# Fitting an antibody to a mixed surface on ribonuclease VapC

How does a binder cover greasy side chains without stranding the charges beside them? This site on ribonuclease VapC, from Hyphomicrobiales, poses that problem. Its helices present leucines, an isoleucine and a tyrosine alongside two arginines, while neighbouring loops add glutamates, a methionine and backbone groups that can form hydrogen bonds.

Target sequence: MIDASALLAILLEEPEARNVRGRIASADGPFTSPLAIYETVARLVRLYGMSPQQADAIVRALLKEYGAKIVDVDDTITPHALDALDRYGRGRHPARLNFGDCFAYACARAHDAPLIYKGDDFAKTDLA

Starting antibody Fv: VH: QVQLQQPGAELVKPGASVKVSCKASGYDITDLIIYWVKQRPGQGLEWIGRINPYNGNTNYNQKFKGKATLTVDKSSSTAYMQLSSLTSEDSAVYYCAIEFFSDLRPMEYWGQGTSVTVSS VL: DIVMTQSQKFMSTSVGDRVSVTCKASQNVDSYLAWYQQKPGQSPKALIYSASSRQSGVPDRFTGSGSGTDFTLTISNVQSEDLAEYFCQQYDNLPLTFGAGTKLELK

The predicted pose of the binder on its target:
């Protein structure tokens, strides 16, 4: 499961970009969610003032480069997201997962897949 | 190669307005994000705002709200910054700078600047 | 507003030297930092983006480093054409803000 932080690390040429590219390239069946796409797009809009449509095209070109699939966020994800909130949510745990983080975690758990991320968001979770 | 053309100088009176142009050559202006920057003599750089010609959306530095207005004419591939109610503090060099939105790099290329002088 | 501080306004150097220009942000800006070079009578030229990535055509002797709040532009083997003013700029949050600049002068 590719988190928004990993997509941004690659797109923005962050120091972690090489590590993240390697992790995606070695993944068997890489995938992301519509929520991760949204978060990535929103960050590009804020940083660069581009339209959401311009940012979406950039993000989708990157996903296509890696052959990454986009999985649906349906109600089978909900129990995993609520579990993430209970265990790691803001005000409950030092990990302080926000809404998007809980769903990135949940998508990884629901598909029994590793979470590909950059930074501290998930470092204190069992998917670190 | 993108070329940004700005007028070299503008002489204007206090209280008037001036409209500084920035013409982008060699590319579709809707592929760009356009930034405006002020530099007073011997001083640093101040970001005024940016405009996305694709949809007309703007972001302004709050310090320049009411002072600067950013617009684009897509048909002429020209961005404009209008400065209103000019005072001596508005005397500066004004740069347009661009990024190609797909490059994800702010202010990649800069115009030569327009020297605005506010004088009675 | 994020204040960008370049503590040295002037730095003296000689051709062939190694010089480091520092920049400090008043809050964490991750790696969203750019460096610009400006020669007298010219517009700024983009040198570095994402704290450490060189713009196309920028010589290898220009190296950006740092993240968070502390950033450095290092010029190895200084050339006479490198004598200019250098500005850092954060683009993590609006308003976009610049450092006051560091002028690199010949001894």
């Amino acid at each position: 499961m590719i988190d928004a932080s990993a997509l941004l690390a690659i797109l923005l040429e962050e120091p972690e970009a090489r590590n993240v590219r390697g992790r995606i390239a070695s993944a068997d069946g890489p995938f992301t969610s519509p929520l991760a796409i949204y978060e990535t797009v929103a960050r590009l809009v804020r940083l660069y003032g581009m339209s959401p449509q311009q940012a979406d095209a950039i993000v989708r070109a990157l996903l296509k480069e890696y052959g990454a699939k986009i999985v649906d966020v349906d109600d089978t994800i909900t129990p995993h997201a609520l579990d993430a909130l209970d265990r790691y949510g803001r005000g409950r745990h030092p990990a302080r997962l926000n809404f998007g983080d809980c769903f990135a975690y949940a998508c990884a758990r629901a598909h029994d897949a590793p979470l590909i991320y950059k930074g501290d968001d998930f470092a204190k979770t069992d998917l670190a | 190669q993108v070329q940004l053309q700005q007028p070299g100088a503008e002489l204007v009176k206090p209280g008037a307005s001036v409209k500084v142009s920035c013409k982008a050559s060699g590319y579709d202006i809707t592929d760009l994000i356009i930034y405006w920057v002020k530099q007073r003599p011997g001083q640093g750089l101040e970001w005024i705002g940016r405009i996305n010609p694709y949809n007309g959306n703007t972001n302004y530095n709050q310090k320049f709200k009411g002072k600067a207005t950013l617009t684009v004419d897509k048909s002429s591939s020209t961005a404009y910054m209008q400065l209103s109610s000019l005072t001596s503090e508005d005397s500066a060099v004004y740069y347009c700078a661009i990024e190609f939105f797909s490059d994800l790099r702010p202010m990649e290329y800069w115009g030569q600047g327009t020297s605005v002088t506010v004088s009675s | 507003d994020i204040v960008m501080t370049q503590s040295q306004k002037f730095m003296s150097t000689s051709v062939g030297d190694r010089v480091s220009v520092t920049c400090k942000a008043s809050q964490n800006v991750d790696s969203y930092l750019a460096w610009y070079q400006q020669k007298p009578g010219q517009s700024p030229k983009a040198l570095i983006y994402s704290a450490s990535s060189r713009q196309s055509g920028v010589p290898d002797r220009f190296t950006g480093s740092g993240s968070g709040t502390d950033f450095t532009l290092t010029i190895s083997n200084v050339q006479s054409e490198d004598l200019a003013e250098y500005f850092c700029q954060q683009y993590d949050n609006l308003p976009l803000t610049f450092g006051a600049g560091t002028k690199l002068e010949l001894k």

Every structure and binding outcome here is a computational prediction, and none comes from an assay.

Numbering runs sequentially along each chain and follows no antibody scheme. Antibody residues are marked heavy or light, and all others belong to the target. Each candidate is made from, and compared with, the best design so far, called the incumbent.

## Candidate 1

The backbone of heavy Thr30 hydrogen-bonds to the target's Gln54, heavy Pro106 grazes Tyr48, and light Ser50 hydrogen-bonds to the backbone of Leu12. What happens with heavy T30F, heavy P106A and light S50P?

Prediction: Computed binding goes down sharply, and the starting design stays. No reliable pose emerges. Removing one proline and adding another could reshape two loops, but no single swap can be blamed.

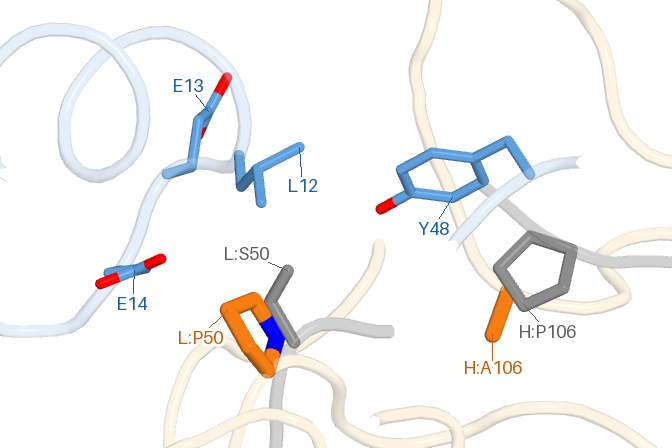
Light S50P and heavy P106A with the target's Leu12, Glu13, Glu14 and Tyr48; in close-ups, old side chains are gray, new ones orange and target residues blue. Only one of the repeated predictions is pictured each time, with dashes for its possible hydrogen bonds; a bond that most other predictions lack is treated as absent in the text.

## Candidate 2

Heavy Leu104, in CDR-H3, rests against the target's Leu11, Leu12, Leu44, Tyr48 and Ile58, and its backbone hydrogen-bonds to Tyr48. How does heavy L104F fare?

Prediction: Predicted binding is essentially unchanged, so the incumbent stays. Phenylalanine keeps those contacts and adds Met50, but the light chain loses contacts with Leu12 and Glu13. The hydrophobic patch seems to accept a larger side chain without rewarding it.

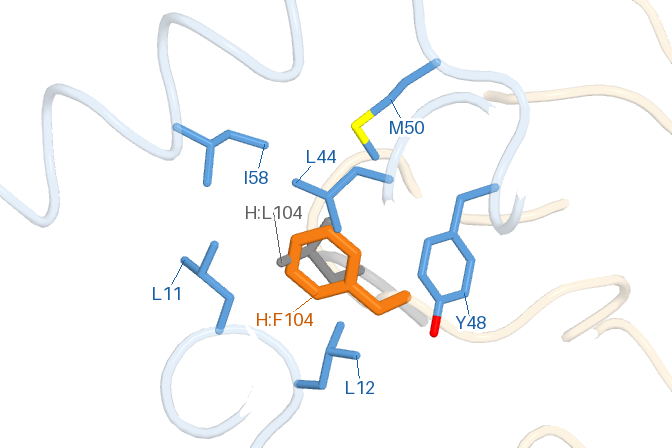
Heavy L104F with the target's Leu11, Leu12, Leu44, Tyr48, Met50 and Ile58.

## Candidate 3

Heavy Asn52 hydrogen-bonds to the target's Gln54 and Gly49 backbone. Heavy Phe101 lies against Met50, Gln54 and Ile58, and light Asp30 forms a salt bridge with Arg43. What follows from heavy N52G, heavy F101L and light D30N?

Prediction: This candidate is predicted to bind far worse and is dropped. It cannot be placed with confidence. Giving up a hydrogen-bonding amide, an aromatic ring and a charge at once may remove too much support.

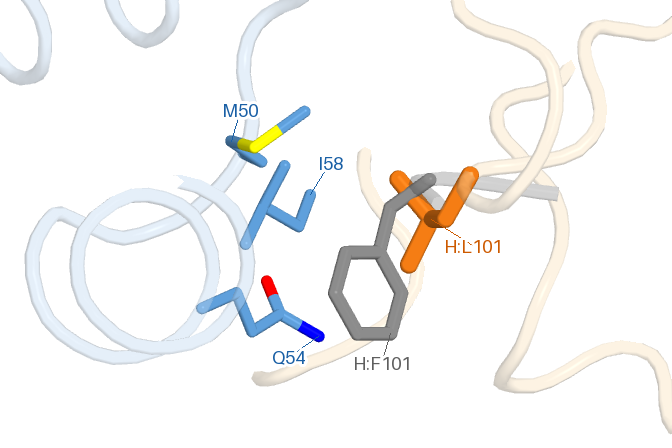
Heavy F101L with the target's Met50, Gln54 and Ile58.

## Candidate 4

Light Ser50, in CDR-L2, offers a hydrogen bond to the backbone of the target's Leu12. What does light S50L do?

Prediction: The swap is predicted to improve binding, giving a new incumbent. Leucine lies against Leu12 and Glu14, and heavy Pro106 settles onto Tyr48, although a few contacts elsewhere lapse. Covering nonpolar surface here probably more than repays the lost hydrogen bond.

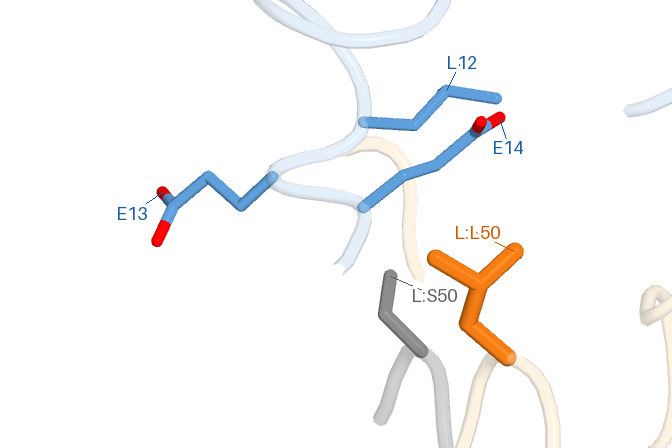
Light S50L with the target's Leu12, Glu13 and Glu14.

## Candidate 5

Heavy Tyr54 leans on the target's Ser51 and Gln54, light Leu50 covers Leu12 and Glu14, and light Asn93 only brushes Arg46. What comes of heavy Y54E, light L50S and light N93D?

Prediction: Predicted affinity is lower, and the incumbent holds. Heavy Glu54 hydrogen-bonds to Gln54, and light Ser50 to the backbone of Leu12 and Glu13. Light Asp93 pairs with Arg46, but light Asp92 loses its own bridge to that arginine. Undoing the helpful leucine may contribute, and the new bridge may merely replace an old one.

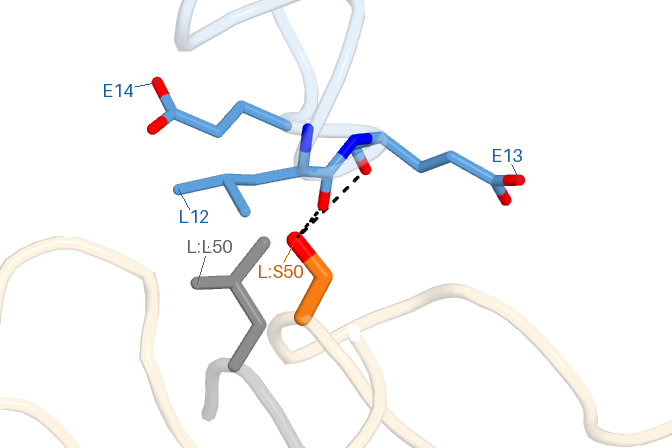
Light L50S with the target's Leu12, Glu13 and Glu14.

## Candidate 6

Heavy Ile33 touches the target's Met50. Light Tyr32 sits against Leu12 and Leu47 and hydrogen-bonds to Arg43, while light Tyr91 meets Tyr48. How do heavy I33A, light Y32N and light Y91F affect binding?

Prediction: Predicted binding is greatly reduced, with no dependable pose, and nothing is kept. All three swaps remove atoms from contacting side chains, which could loosen the fit of both chains. Their separate effects are unknown.

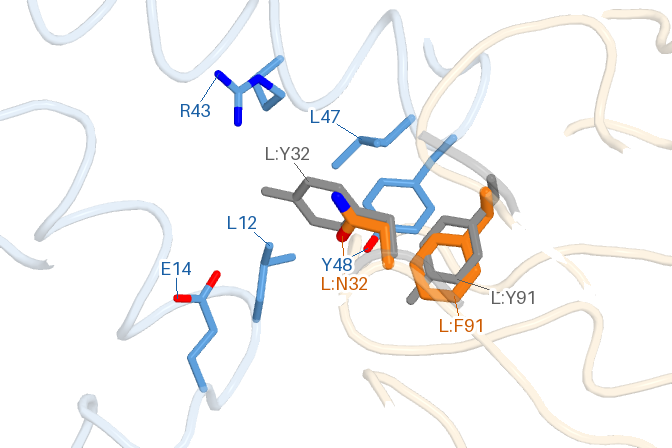
Light Y32N and Y91F, laid onto the earlier design's pose, with the target's Leu12, Glu14, Arg43, Leu47 and Tyr48.

## Candidate 7

Heavy Tyr54 contacts the target's Ser51 and Gln54, heavy Glu99 lies against Tyr48, and light Leu50 against Leu12 and Glu14. What is the effect of heavy Y54A, heavy E99L and light L50S?

Prediction: Computed binding goes up, and all three swaps enter the incumbent. Heavy Ala54 hardly reaches Gln54, and light Ser50 regains its bond to the Leu12 backbone. Heavy Leu99 rests on Tyr48, joined by heavy Arg50 and Phe101, while heavy Leu104 leaves Leu11 and Leu12 and picks up Ala61. Leucine plausibly suits the Tyr48 ring better than a carboxylate, which is costly to shield from water, but that swap is not tested alone.

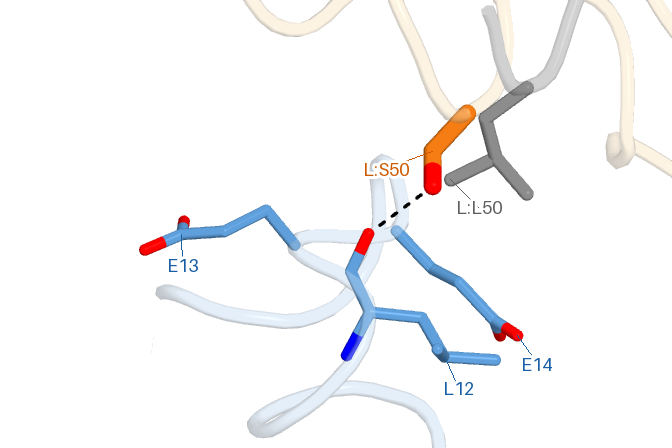
Light L50S with the target's Leu12, Glu13 and Glu14.

## Candidate 8

Heavy Asn55 skims the target's Ser51, and light Asn93 skims Arg46. Light Tyr32 covers Leu12 and Leu47 and hydrogen-bonds to Glu14 and Arg43. Where do heavy N55D, light Y32Q and light N93D lead?

Prediction: Predicted affinity is higher, and this candidate becomes the incumbent. Light Asp93 forms a salt bridge with Arg46, light Gln32 keeps only the bond to Glu14, and heavy Asp55 stays marginal. Heavy Leu104 regains its packing and backbone bond with Tyr48, while heavy Thr30 loses its bond to Gln54. Charge pairing may help, though light N93D also appears in candidate 5, so the credit belongs to the set.

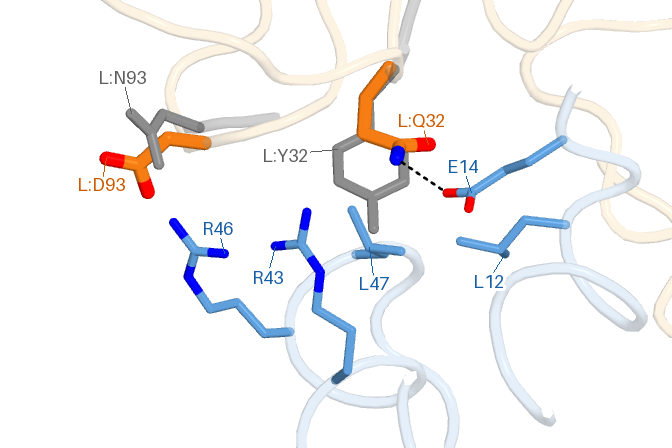
Light Y32Q and N93D with the target's Leu12, Glu14, Arg43, Arg46 and Leu47.

## Candidate 9

Heavy Ala54, in CDR-H2, makes only glancing contact with the target's Gln54. What does heavy A54E bring?

Prediction: Computed binding stays about level, and alanine is retained. Glutamate reaches far enough to lie against Gln54, but this contact apparently adds little.

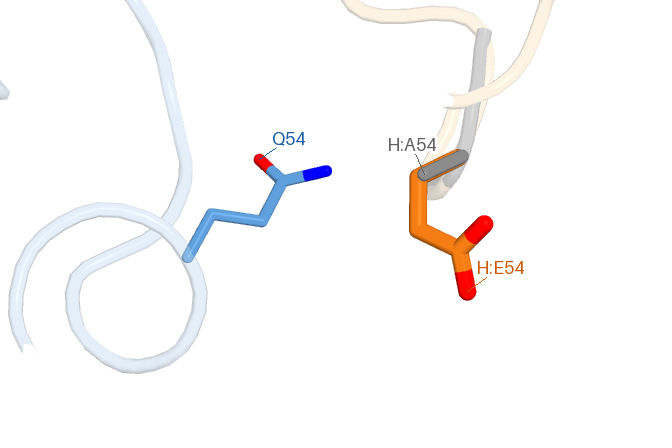
Heavy A54E with the target's Gln54.

## Candidate 10

Heavy Leu99 rests on the target's Tyr48. Heavy Leu104 contacts Leu11, Tyr48 and Ile58, with a backbone bond to Tyr48, and light Gln32 hydrogen-bonds to Glu14. What results from heavy L99E, heavy L104W and light Q32H?

Prediction: Together the swaps are predicted to impair binding, so none is carried forward. Tryptophan spreads across more of the hydrophobic patch and bonds to the Leu11 backbone, but the backbone bond to Tyr48 disappears. Light His32 trades Glu14 for Leu47, and light Ser50 loses Leu12. These lost bonds, or the return of charge beside Tyr48 with heavy Glu99, may outweigh the extra packing.

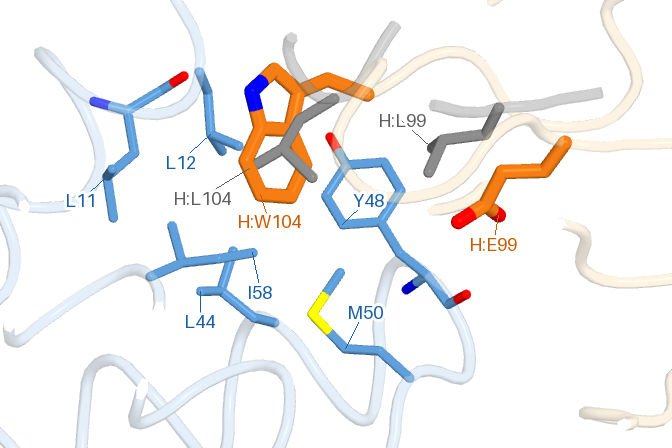
Heavy L104W and L99E with the target's Leu11, Leu12, Leu44, Tyr48, Met50 and Ile58.

## Candidate 11

Heavy Thr30 grazes the target's Gln54, and heavy Ile33 sits lightly against Tyr48, Gly49 and Met50. Heavy Asn52 hydrogen-bonds to Gln54 and the Gly49 backbone. How do heavy T30Q, I33L and N52Y fare?

Prediction: Computed binding goes down steeply, leaving the incumbent in place. No trustworthy pose is found. A bulky tyrosine is unlikely to reproduce the bonds of the compact asparagine, although the other swaps may share responsibility.

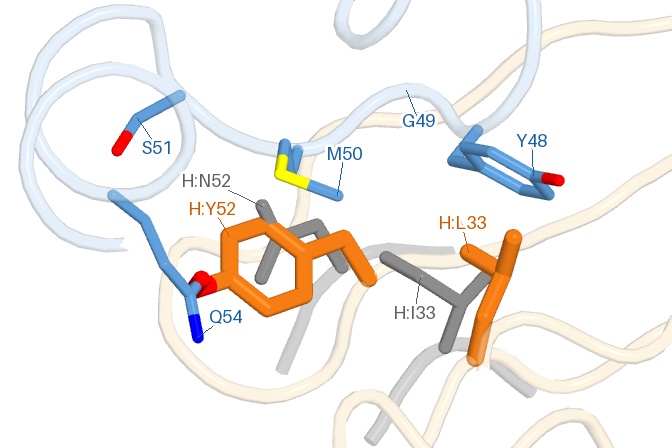
Heavy N52Y and I33L with the target's Tyr48, Gly49, Met50, Ser51 and Gln54.

## Candidate 12

Heavy Arg50 hydrogen-bonds to the backbone of the target's Arg46 and Leu47 and leans on Tyr48. Heavy Asp55 brushes Ser51, and light Ser50 bonds to the Leu12 backbone. What happens with heavy R50A, heavy D55L and light S50N?

Prediction: Predicted affinity is much lower, the pose is uncertain, and the swaps are discarded. Arginine is well suited to the free carbonyls at a helix end, which alanine cannot engage. That loss is a likely cause, though it is not isolated.

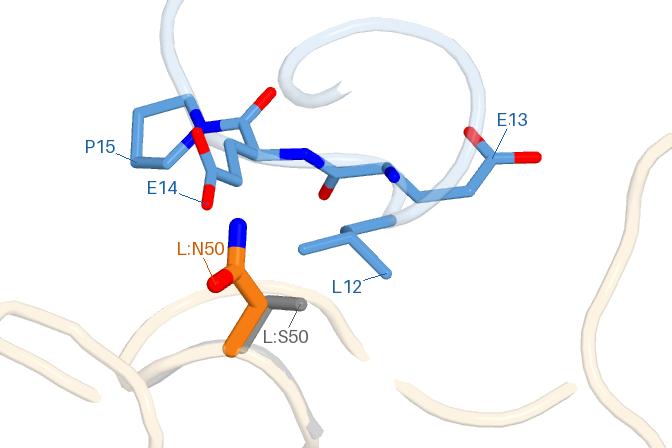
Light S50N, laid onto the earlier design's pose, with the target's Leu12, Glu13, Glu14 and Pro15.

## Candidate 13

Heavy Ile33, in CDR-H1, lies just within reach of the target's Tyr48, Gly49 and Met50. What does heavy I33R do?

Prediction: This single swap is predicted to impair binding severely and is not kept. No convincing pose remains. A long, charged side chain probably lacks room or a partner in this largely nonpolar spot, so even a position with faint contacts can be restrictive.

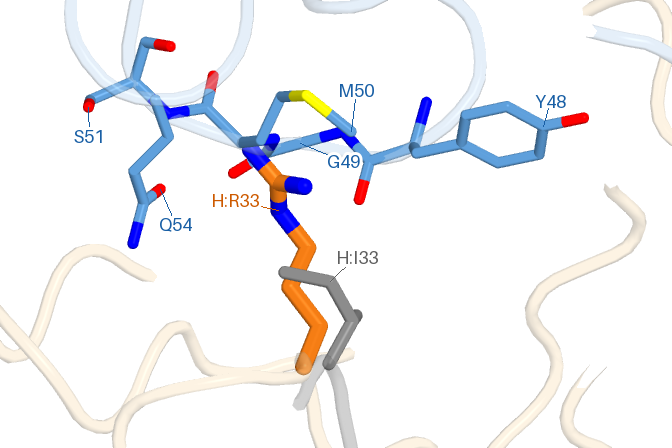
Heavy I33R, laid onto the earlier design's pose, with the target's Tyr48, Gly49, Met50, Ser51 and Gln54.

## Candidate 14

Heavy Thr30 and Ala54 both skim the target's Gln54, while heavy Phe101 presses on Met50 and Gln54. What follows from heavy T30V, A54I and F101D?

Prediction: The candidate is predicted to bind worse, and the incumbent stands. Heavy Val30 remains peripheral and heavy Ile54 packs against Gln54, but heavy Asp101 scarcely reaches Met50, Gln54 or Ile58. Replacing the ring over methionine with a short, charged group is the most plausible cost.

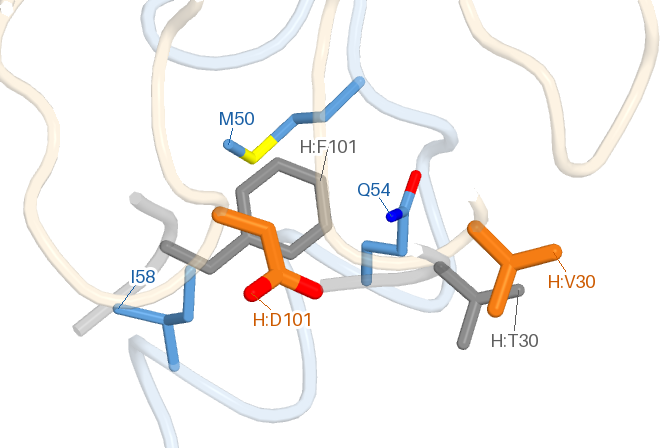
Heavy F101D and T30V with the target's Met50, Gln54 and Ile58.

## Candidate 15

Light Ser52, in CDR-L2, has a faint contact with the target's Pro15. How does light S52A compare?

Prediction: Predicted binding is about the same, so serine stays. Alanine makes no consistent target contact, suggesting that the hydroxyl contributes little.

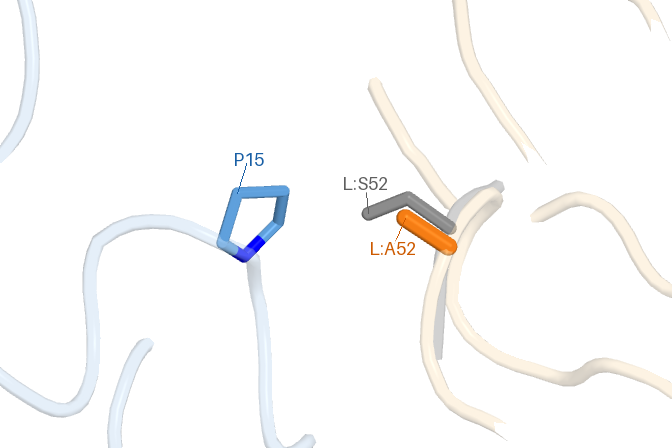
Light S52A with the target's Pro15.

## The resulting design

Candidate 8 is the overall best and is predicted to bind far better than the start, with moderate confidence in its modelled interface. It carries heavy Y54A, N55D and E99L with light Y32Q and N93D. Light position 50 is back to serine.

Final sequence: VH: QVQLQQPGAELVKPGASVKVSCKASGYDITDLIIYWVKQRPGQGLEWIGRINPADGNTNYNQKFKGKATLTVDKSSSTAYMQLSSLTSEDSAVYYCAILFFSDLRPMEYWGQGTSVTVSS VL: DIVMTQSQKFMSTSVGDRVSVTCKASQNVDSQLAWYQQKPGQSPKALIYSASSRQSGVPDRFTGSGSGTDFTLTISNVQSEDLAEYFCQQYDDLPLTFGAGTKLELK

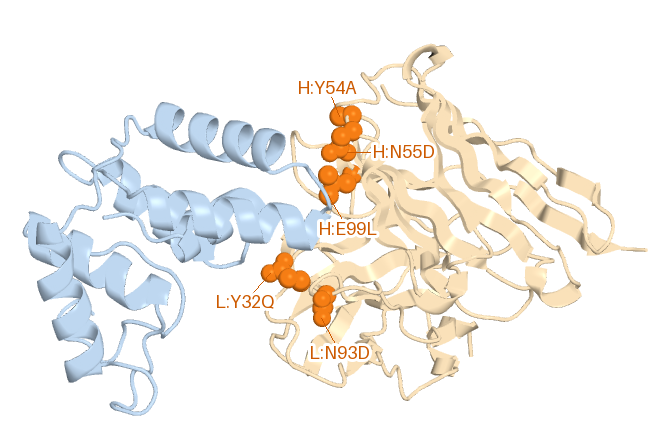
The whole final complex, with the target pale blue, the binder pale orange and side chains that differ from the start as orange spheres.

## What this target wants

The predictions favor a largely nonpolar surround for the target's Tyr48, supplied by heavy Leu99, heavy Leu104 and light Tyr91, with heavy Phe101 covering Met50. Leucine is enough at heavy 104, where phenylalanine brings no computed gain.

Around this core, they favor keeping heavy Arg50 and Asn52, which bond to the target's backbone at Arg46, Leu47 and Gly49. Every candidate replacing either loses its pose, though always with other swaps present. On the light chain, the favored design pairs Asp92 with the target's Arg43, Asp93 with Arg46 and Asp30 with Lys118, although light Asp30 also sits near the like-charged Glu14. Light Gln32 hydrogen-bonds to that glutamate. Light 50 can meet Leu12 with either serine or leucine, and leucine is predicted to be better in the one direct comparison.

Heavy 54 and light 52 tolerate the single swaps tried. The predictions argue most clearly against arginine at heavy 33 and, more tentatively, against acids at heavy 99 and 101 or tryptophan at heavy 104. They favor matching each patch's chemistry over simply adding contacts.